The target is an addiction module antitoxin from Cyanophyceae, and the chain modelled here may be only one domain of it: MVEIRFTEPFRKRIKKLAKRYRSIQKDIAPIIKQLQEGILIGEQITDIKATVFKVRAKNSDIPSGKSGGYRLIYQVISPTLILLLVIYAKSDQITISSTEIKRLIQETFNQ

The starting binder is a nanobody, a single antibody domain of 125 residues: QVQLVETGGGLVQAGGSLRLSCAASGRTISDYVMAWFRQAPGTEREFVALIFNTGLAFYADSVKGRFVISRDNDKNMAYLQMNSLKSEDTAIYYCGAARPDGLSFRRIPSNYDYWGQGTQVTVSS

Modelled complex:
Amino acid sequence: MVEIRFTEPFRKRIKKLAKRYRSIQKDIAPIIKQLQEGILIGEQITDIKATVFKVRAKNSDIPSGKSGGYRLIYQVISPTLILLLVIYAKSDQITISSTEIKRLIQETFNQ
Amino acid sequence: QVQLVETGGGLVQAGGSLRLSCAASGRTISDYVMAWFRQAPGTEREFVALIFNTGLAFYADSVKGRFVISRDNDKNMAYLQMNSLKSEDTAIYYCGAARPDGLSFRRIPSNYDYWGQGTQVTVSS
């Protein structure tokens, strides 16, 4: 079983999103479960030295057929530890830069 | 379009060491997940170790602490250092490569896009 650690930046973002999207915890739960089982879902971001993945999550609170949903970025630290770095709604933010991801990794690592 | 060739197998006494090499050609493997699997007669191909492009490595419980996977992206190579070998380690060892994208459990043979021909490792008592 892999430990899934919610970083403070991630927790702040999910709290903010939960005010607008009441089903967010239900929508991300399948992703969390797969990660706890050691299934590294999503696409690896290869232009970063850290082992980081981006995965799409359905947003049940938006109309069916619309482009969107959430983007969740996570870092694999070890075979037993994954850090959730950031979540955003595609409706709020088109993408996240590698520079921003690197900054989040550095800030989390310094804590 | 990636060709993988394993070398370094052979006969070794229990407690000994071997180093396997996996040479890739056709394209660079610098972004790929590289892995070693093994297969003894009458068994399914089983996971041994994997290494991400970043150097992060995972191991099967049966080899943890004895085997070390590594890679050299400049030489387009992956390696498996096998120490404290046991008779149970006798198998054909295969190198595999997988693109880093897509949903997968990287410890299953079907997750790998390319395979080498294998190299025999025999551990005598």

Numbering runs sequentially along each chain as shown. Every structure and every binding outcome described here comes from a structure prediction model; none has been measured.

The site on the target is a mostly greasy surface with polar and charged edges. Strand residues Phe53, Val76, Ile77, Ser78 and Ile82 line part of it, and loops supply the rest, including Leu40, Glu43, Gln44, Thr46, Lys49, Thr51 and Pro79. The starting nanobody meets it with two loops. From CDR2, the binder's Phe52 packs against the target's Leu40, Thr51 and Phe53; Asn53 hydrogen-bonds to Gln44; Thr54 sits on Lys49, Ala50 and Thr51 and hydrogen-bonds to Thr51; Leu56 covers Thr51 and Val76; and Phe58 rests on Ser78 and Pro79. From CDR3, Pro100 packs on Gln44 and Thr46, Asp101 lies against Glu43, and Gly102 pairs backbone to backbone with Gly42.

The first design carries two mutations, Phe52 to Ala in CDR2 and Ser104 to Trp in CDR3. Upon this double change, the complex with the target is predicted to form far less readily, so the starting nanobody remains the working design. Phe52 had been packing on Leu40, Thr51 and Phe53, while Ser104 only grazed Ile39 and Leu40. The model finds no reliable placement for the mutant, so there are no new contacts to read. Losing the aromatic ring of Phe52 probably hurts, but the pair alone cannot say how much Trp104 contributes.

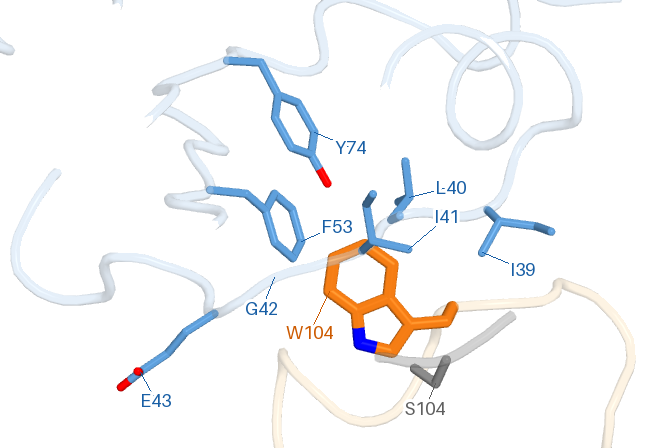
Binder mutation Ser104 to Trp near target residues Ile39, Leu40, Ile41, Gly42, Glu43, Phe53 and Tyr74, with the old side chain in gray, the new one in orange and the target's residues in blue. Here and below, any dashes link polar atoms that lie close in one sampled model; the text goes by what most predictions agree on, which may be fewer bonds.

The next design changes one CDR2 residue, Asn53 to Leu. Our calculations indicate that Asn53 to Leu strongly disfavors complex formation with the target, and the working design stays as it was. Asn53 hydrogen-bonds to the target's Gln44. Leucine has no polar group in its side chain, so it cannot replace that bond, which is the likely reason for the loss. The predicted complex is too uncertain to show where Leu53 would go.

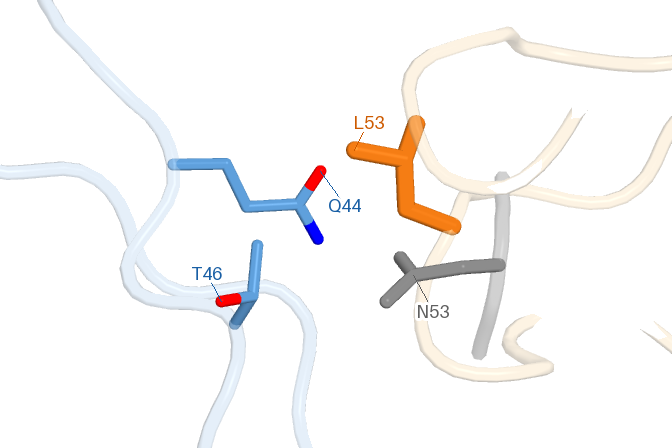
Binder mutation Asn53 to Leu, shown with target residues Gln44 and Thr46.

Two neighbors at the end of CDR2 change together in the following design: Ala57 to Ile and Phe58 to Asn. If both are introduced into the binder, predicted binding to the target weakens greatly, and the pair is not kept. Ala57 makes only a marginal contact with Pro79, whereas Phe58 packs on Ser78 and Pro79. Asparagine is smaller and polar, a poor substitute for a phenyl ring on this surface, though the bulkier Ile57 may also share the blame. No trustworthy pose emerges to separate them.

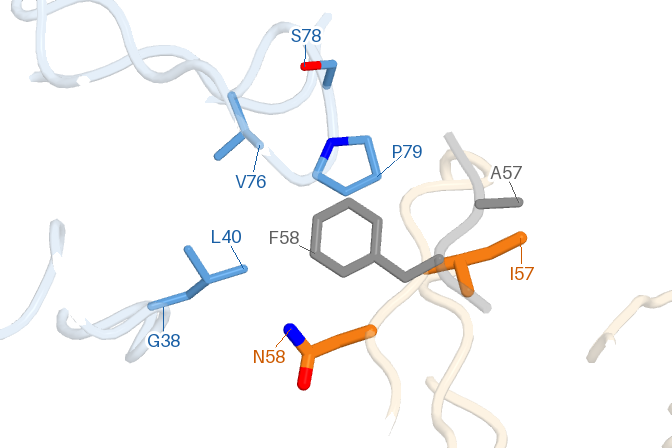
Binder mutations Phe58 to Asn and Ala57 to Ile, shown with target residues Gly38, Leu40, Val76, Ser78 and Pro79.

The next design pairs Asp31 to Phe in CDR1 with Phe52 to Ser in CDR2. A note on this pair: it is predicted to weaken affinity for the target severely, and the working design is unchanged. Asp31 lies at the margin, just touching Thr46, while Phe52 is buried against Leu40, Thr51 and Phe53. Serine is small and polar, so it probably leaves that greasy contact unfilled. The effect of Phe31 cannot be isolated, and the model does not place the mutant with confidence.

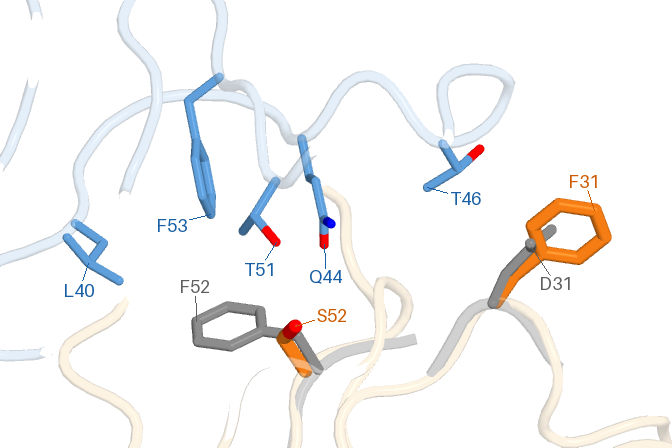
Binder mutations Phe52 to Ser and Asp31 to Phe, shown with target residues Leu40, Gln44, Thr46, Thr51 and Phe53.

Thr54 to Ser, in the middle of CDR2, is a much smaller change, removing a single methyl group. In the Thr54 to Ser mutant, target binding is predicted to be greatly diminished, so threonine stays. Thr54 packs on Lys49, Ala50 and Thr51 and also hydrogen-bonds to Thr51. Serine keeps the hydroxyl but not the methyl, which suggests that the packing matters as well as the hydrogen bond. With no dependable pose for Ser54, that remains an inference.

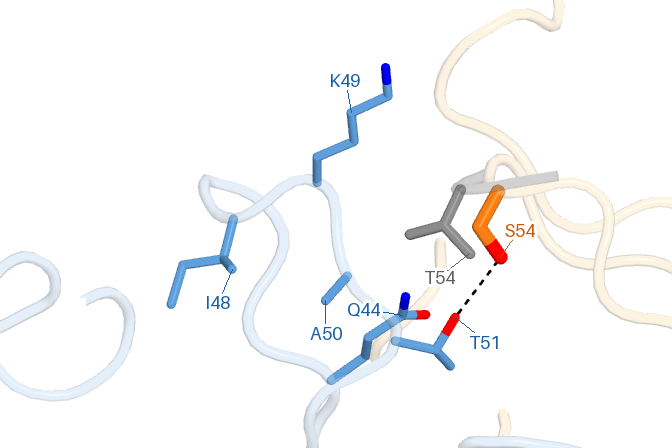
Binder mutation Thr54 to Ser, shown with target residues Gln44, Ile48, Lys49, Ala50 and Thr51.

Phe52 to Ala now appears by itself. Upon this mutation, the complex is predicted to form far less readily, and the working design is retained. This is the cleaner test of the position, since nothing else changes: alanine keeps only a stub of the side chain that packed on Leu40, Thr51 and Phe53. The large loss most likely reflects that missing bulk, although the mutant's own contacts cannot be read with any certainty.

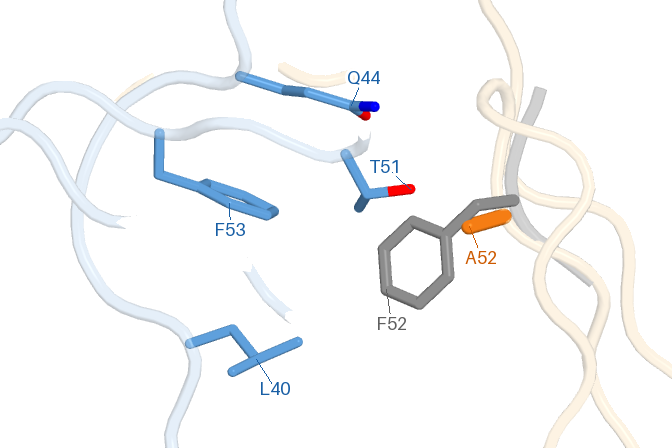
Binder mutation Phe52 to Ala, shown with target residues Leu40, Gln44, Thr51 and Phe53.

The same position then receives a polar side chain, Phe52 to Asn. Our calculations indicate that this mutation strongly disfavors complex formation with the target, so Phe52 is kept. Asparagine is smaller than phenylalanine and brings an amide to a spot where the ring had been resting on Leu40, Thr51 and Phe53. It probably cannot repay the lost packing. Again the model offers no firm arrangement for the new residue.

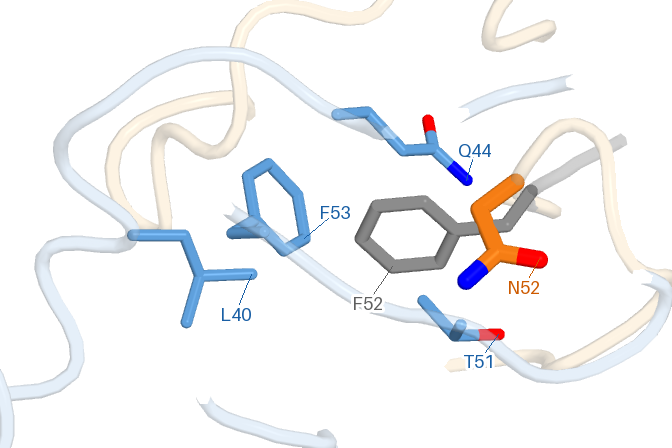
Binder mutation Phe52 to Asn, shown with target residues Leu40, Gln44, Thr51 and Phe53.

The next design combines Phe58 to Trp in CDR2 with Pro100 to Gly in CDR3. If both are introduced, binding to the target is predicted to weaken, and neither is carried forward. This time the pose can be read. Trp58 packs on Val76 and Pro79, where Phe58 had covered Ser78 and Pro79. Gly100 makes a backbone-to-backbone hydrogen bond with Gln44, but the proline's packing on Gln44 and Thr46 is gone. Glycine has no side chain to pack with, which may explain part of the loss; the share due to Trp58 is unresolved.

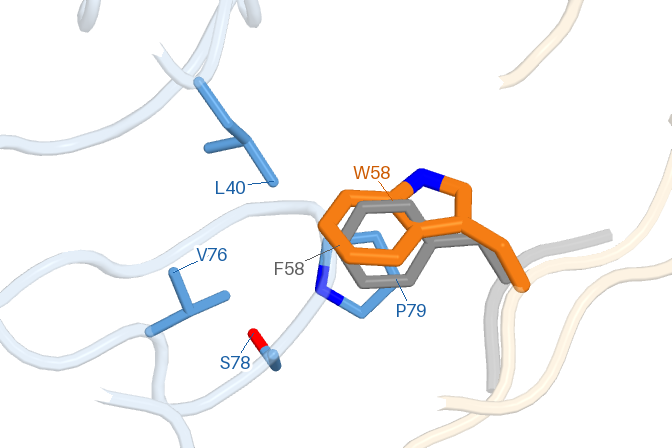
Binder mutation Phe58 to Trp, shown with target residues Leu40, Val76, Ser78 and Pro79.

The same two positions change again, now as Phe58 to Leu and Pro100 to Tyr. A note on this combination: it is predicted to weaken affinity for the target severely, and the working design stands. Phe58 gives up its aromatic ring over Ser78 and Pro79, while the compact Pro100, which sat on Gln44 and Thr46, becomes a large aromatic residue. Either size change could disturb the fit. They were made together and yield no reliable pose, so the cause stays open.

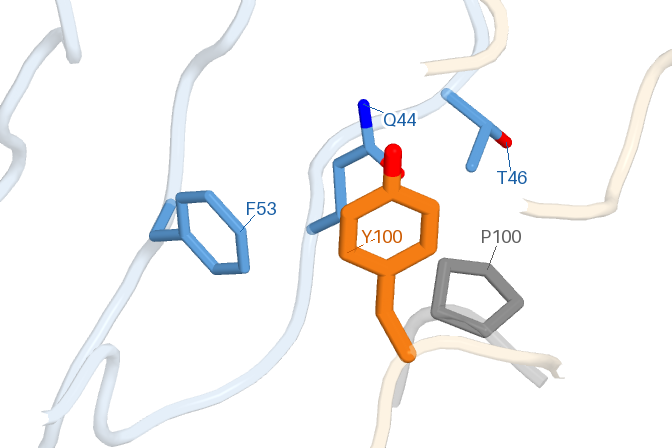
Binder mutation Pro100 to Tyr, shown with target residues Gln44, Thr46 and Phe53.

Asn111 to Gln falls late in CDR3, at a residue with no steady contact to the target. In this mutant, target binding is predicted to be enhanced, and it becomes the new working design. Gln111 does not touch the target either. The gains appear elsewhere in the loop: Gly102 and Leu103 both pair backbone to backbone with Leu40, and Phe105 packs on Val2. The longer side chain may help the loop settle indirectly, but the contacts do not show how.

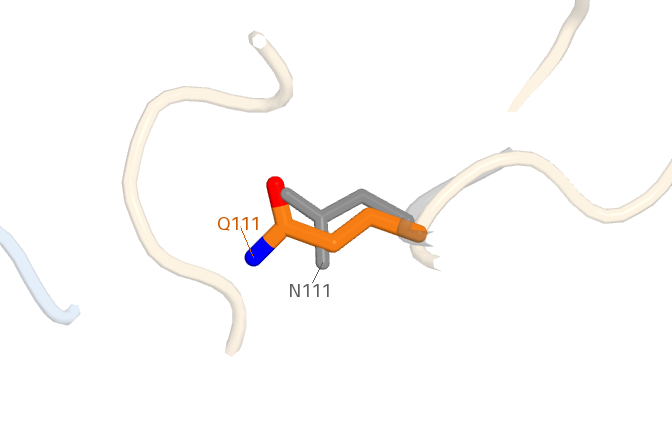
Binder mutation Asn111 to Gln, with no target residue close enough to be drawn.

On this new background, Leu56 to Trp in CDR2 is combined with Ser104 to Asp in CDR3. Upon this double change, the complex is predicted to form far less readily, and the Gln111 design is kept. Leu56 packs on Thr51 and Val76; Ser104 makes only slight contact with Gly38 and Ile39. Tryptophan is much larger than leucine and may not fit in its place, but Asp104 adds a charge at the same time. Without a credible pose, the two effects cannot be divided.

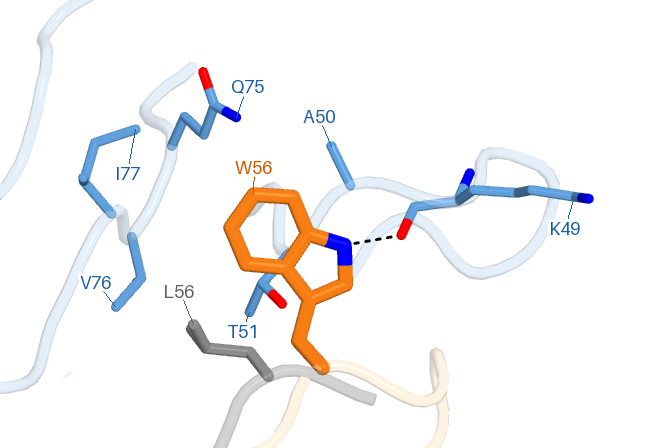
Binder mutation Leu56 to Trp, shown with target residues Lys49, Ala50, Thr51, Gln75, Val76 and Ile77.

Phe52 returns, this time as Phe52 to Tyr, which keeps the ring and adds a hydroxyl. Our calculations indicate that this mutation disfavors complex formation with the target, so phenylalanine remains. In the working design Phe52 packs on Leu40 and Thr51; Tyr52 packs on Phe53 instead, and the whole pose shifts. Ser104 gains packing on Leu40 and side-chain hydrogen bonds to the backbones of Leu40 and Gly42, but Phe58 loses Ser78, Pro100 loses Phe53, and Gly102 loses its backbone bond with Leu40. The added polar group probably sits poorly in this greasy spot.

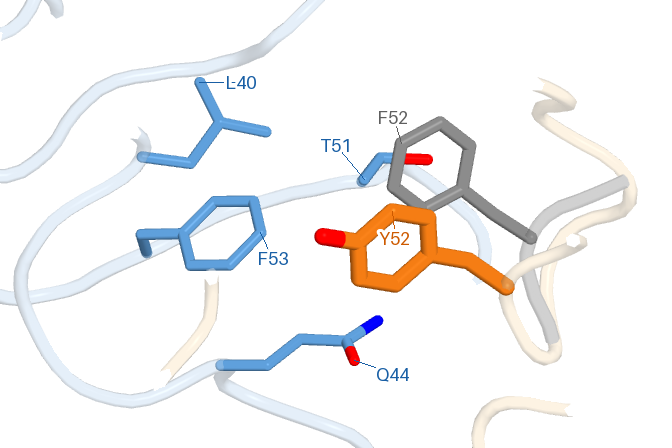
Binder mutation Phe52 to Tyr, shown with target residues Leu40, Gln44, Thr51 and Phe53.

Asn53 to His tests a polar replacement beside it. If this mutation is introduced, binding to the target is predicted to weaken, and Asn53 is retained. His53 keeps the hydrogen bond to Gln44, packs on Thr46 and adds a side-chain hydrogen bond to the backbone of Ile48. Yet the pose moves: Phe52 gains packing on Gln44 and Phe53, and Pro100 on Thr46, while Thr54 gives up Lys49 and Thr51, and Phe58 gives up Ser78. The larger ring plausibly forces that shift, at the expense of its neighbors.

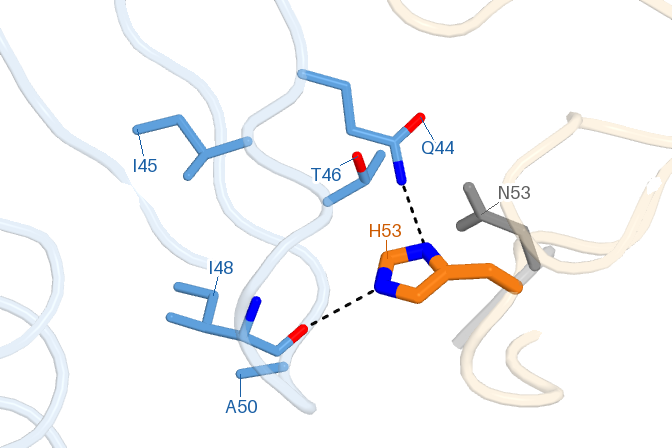
Binder mutation Asn53 to His, shown with target residues Gln44, Ile45, Thr46, Ile48 and Ala50.

Phe58 to Trp is now made alone. A note on this mutation: it is predicted to weaken affinity for the target severely, and the working design does not change. Phe58 packs on Ser78 and Pro79. Tryptophan is also aromatic, so the likeliest problem is its extra size. No confident placement comes back for Trp58 here, and that explanation stays tentative.

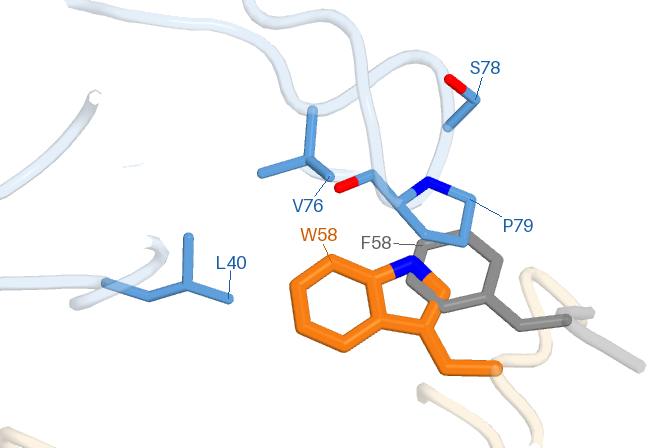
Binder mutation Phe58 to Trp as a single change, shown with target residues Leu40, Val76, Ser78 and Pro79.

Two CDR3 residues change next, Asp101 to Arg and Phe105 to Leu. In this double mutant, target binding is predicted to be enhanced, and both mutations enter the working design. Asp101 had only light contact with Leu40, Gly42, Gln44 and Phe53; Arg101 packs on Glu43 and forms a salt bridge with it. Leu105 retains the backbone-to-backbone bond with Gly38 and the packing on Gly38, Leu40 and Pro79, though not Phe105's contacts with Val2 and Val76. The new pairing of opposite charges is a plausible source of the gain, but the two mutations are not tested apart.

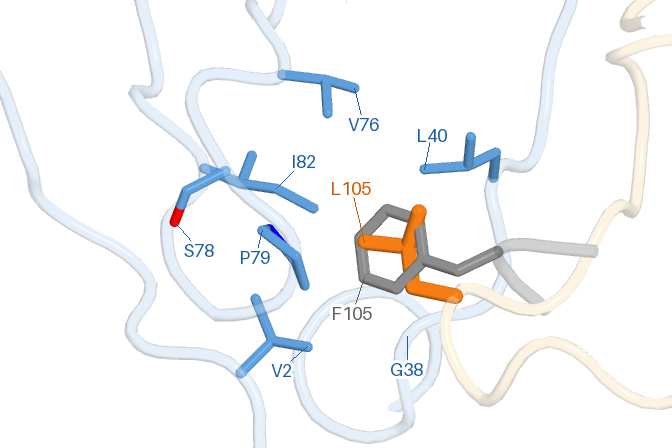
Binder mutation Phe105 to Leu, shown with target residues Val2, Gly38, Leu40, Val76, Ser78, Pro79 and Ile82.

Arg107 to Pro lies a little further along CDR3, at the edge of the interface. Upon this mutation, the complex is predicted to form more readily, and Pro107 joins the working design. Arg107 had merely brushed Pro79, and Pro107 has no steady contact with the target at all. Direct contacts therefore do not explain the improvement. Proline is more rigid than arginine and might steady the loop, but that is only a possibility.

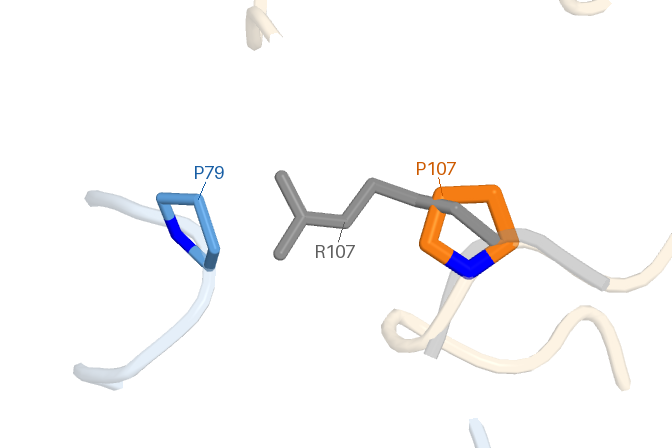
Binder mutation Arg107 to Pro, shown with target residue Pro79.

The last design joins Phe58 to Leu in CDR2 with Gly102 to Leu in CDR3. Our calculations indicate that the pair strongly disfavors complex formation with the target, so neither is adopted. Phe58 had packed on Val76, Ser78 and Pro79, and Leu58 keeps only Pro79. Leu102 preserves the backbone-to-backbone bond with Leu40 and adds packing on Ile41. The reduced coverage by the smaller, non-aromatic Leu58 is a reasonable suspect, although a harmful effect of Leu102 cannot be excluded.

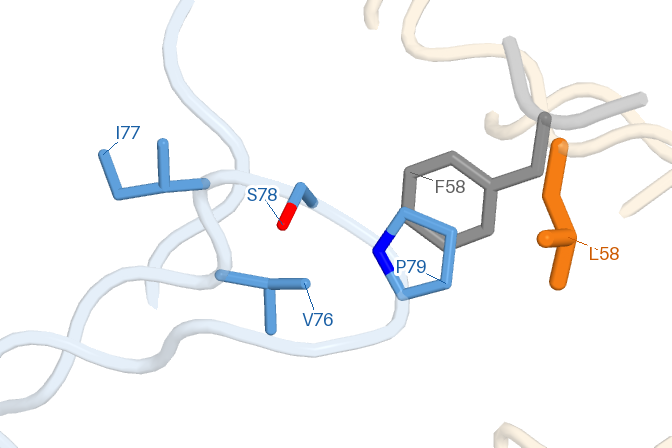
Binder mutation Phe58 to Leu, shown with target residues Val76, Ile77, Ser78 and Pro79.

The best design overall is therefore the one carrying Asn111 to Gln, Asp101 to Arg, Phe105 to Leu and Arg107 to Pro, and it is predicted to bind far better than the starting nanobody: QVQLVETGGGLVQAGGSLRLSCAASGRTISDYVMAWFRQAPGTEREFVALIFNTGLAFYADSVKGRFVISRDNDKNMAYLQMNSLKSEDTAIYYCGAARPRGLSLRPIPSQYDYWGQGTQVTVSS

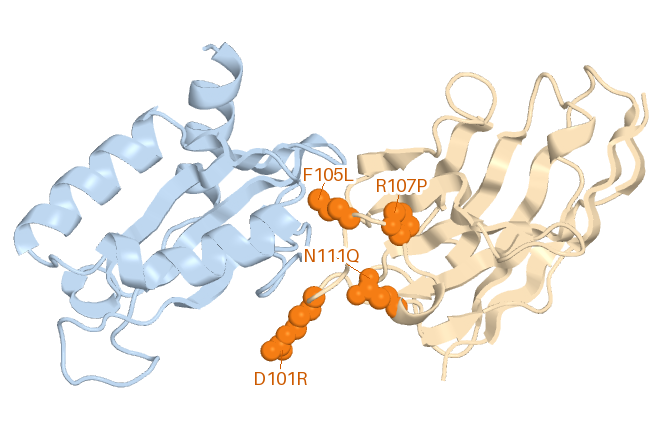
The whole final complex, with the target in pale blue, the binder in pale orange and the side chains that differ from the start as orange spheres.

Taken together, the predictions favor a binder that keeps its CDR2 almost untouched. Position 52 wants phenylalanine, packed on the target's Leu40 and Thr51: Ala and Asn are each far worse alone, Tyr is worse, and Ser fails in a pair. Position 53 wants asparagine for Gln44, since Leu loses the polar group and His, which keeps the bond, still disturbs the pose. Position 54 wants threonine, with both its methyl and its hydroxyl, against Lys49, Ala50 and Thr51. Position 58 wants phenylalanine over Val76, Ser78 and Pro79. Trp is far worse there by itself, while Leu and Asn are seen only in losing pairs. Leucine at 56, on Thr51 and Val76, is best left alone, though its one replacement also came with another change.

CDR3 leaves more room for improvement. An arginine at 101 to meet Glu43 and a leucine at 105 against Gly38, Leu40, Val76 and Pro79 are favored as a pair. Proline at 100 and glycine at 102 are safer kept, with the caution that neither was changed alone. Gln111 and Pro107 are favored without touching the target steadily, a reminder that residues outside the contact surface can matter. What to avoid is small or polar replacements for Phe52, oversized side chains at 58, and any assumption that an added contact makes up for a shifted pose.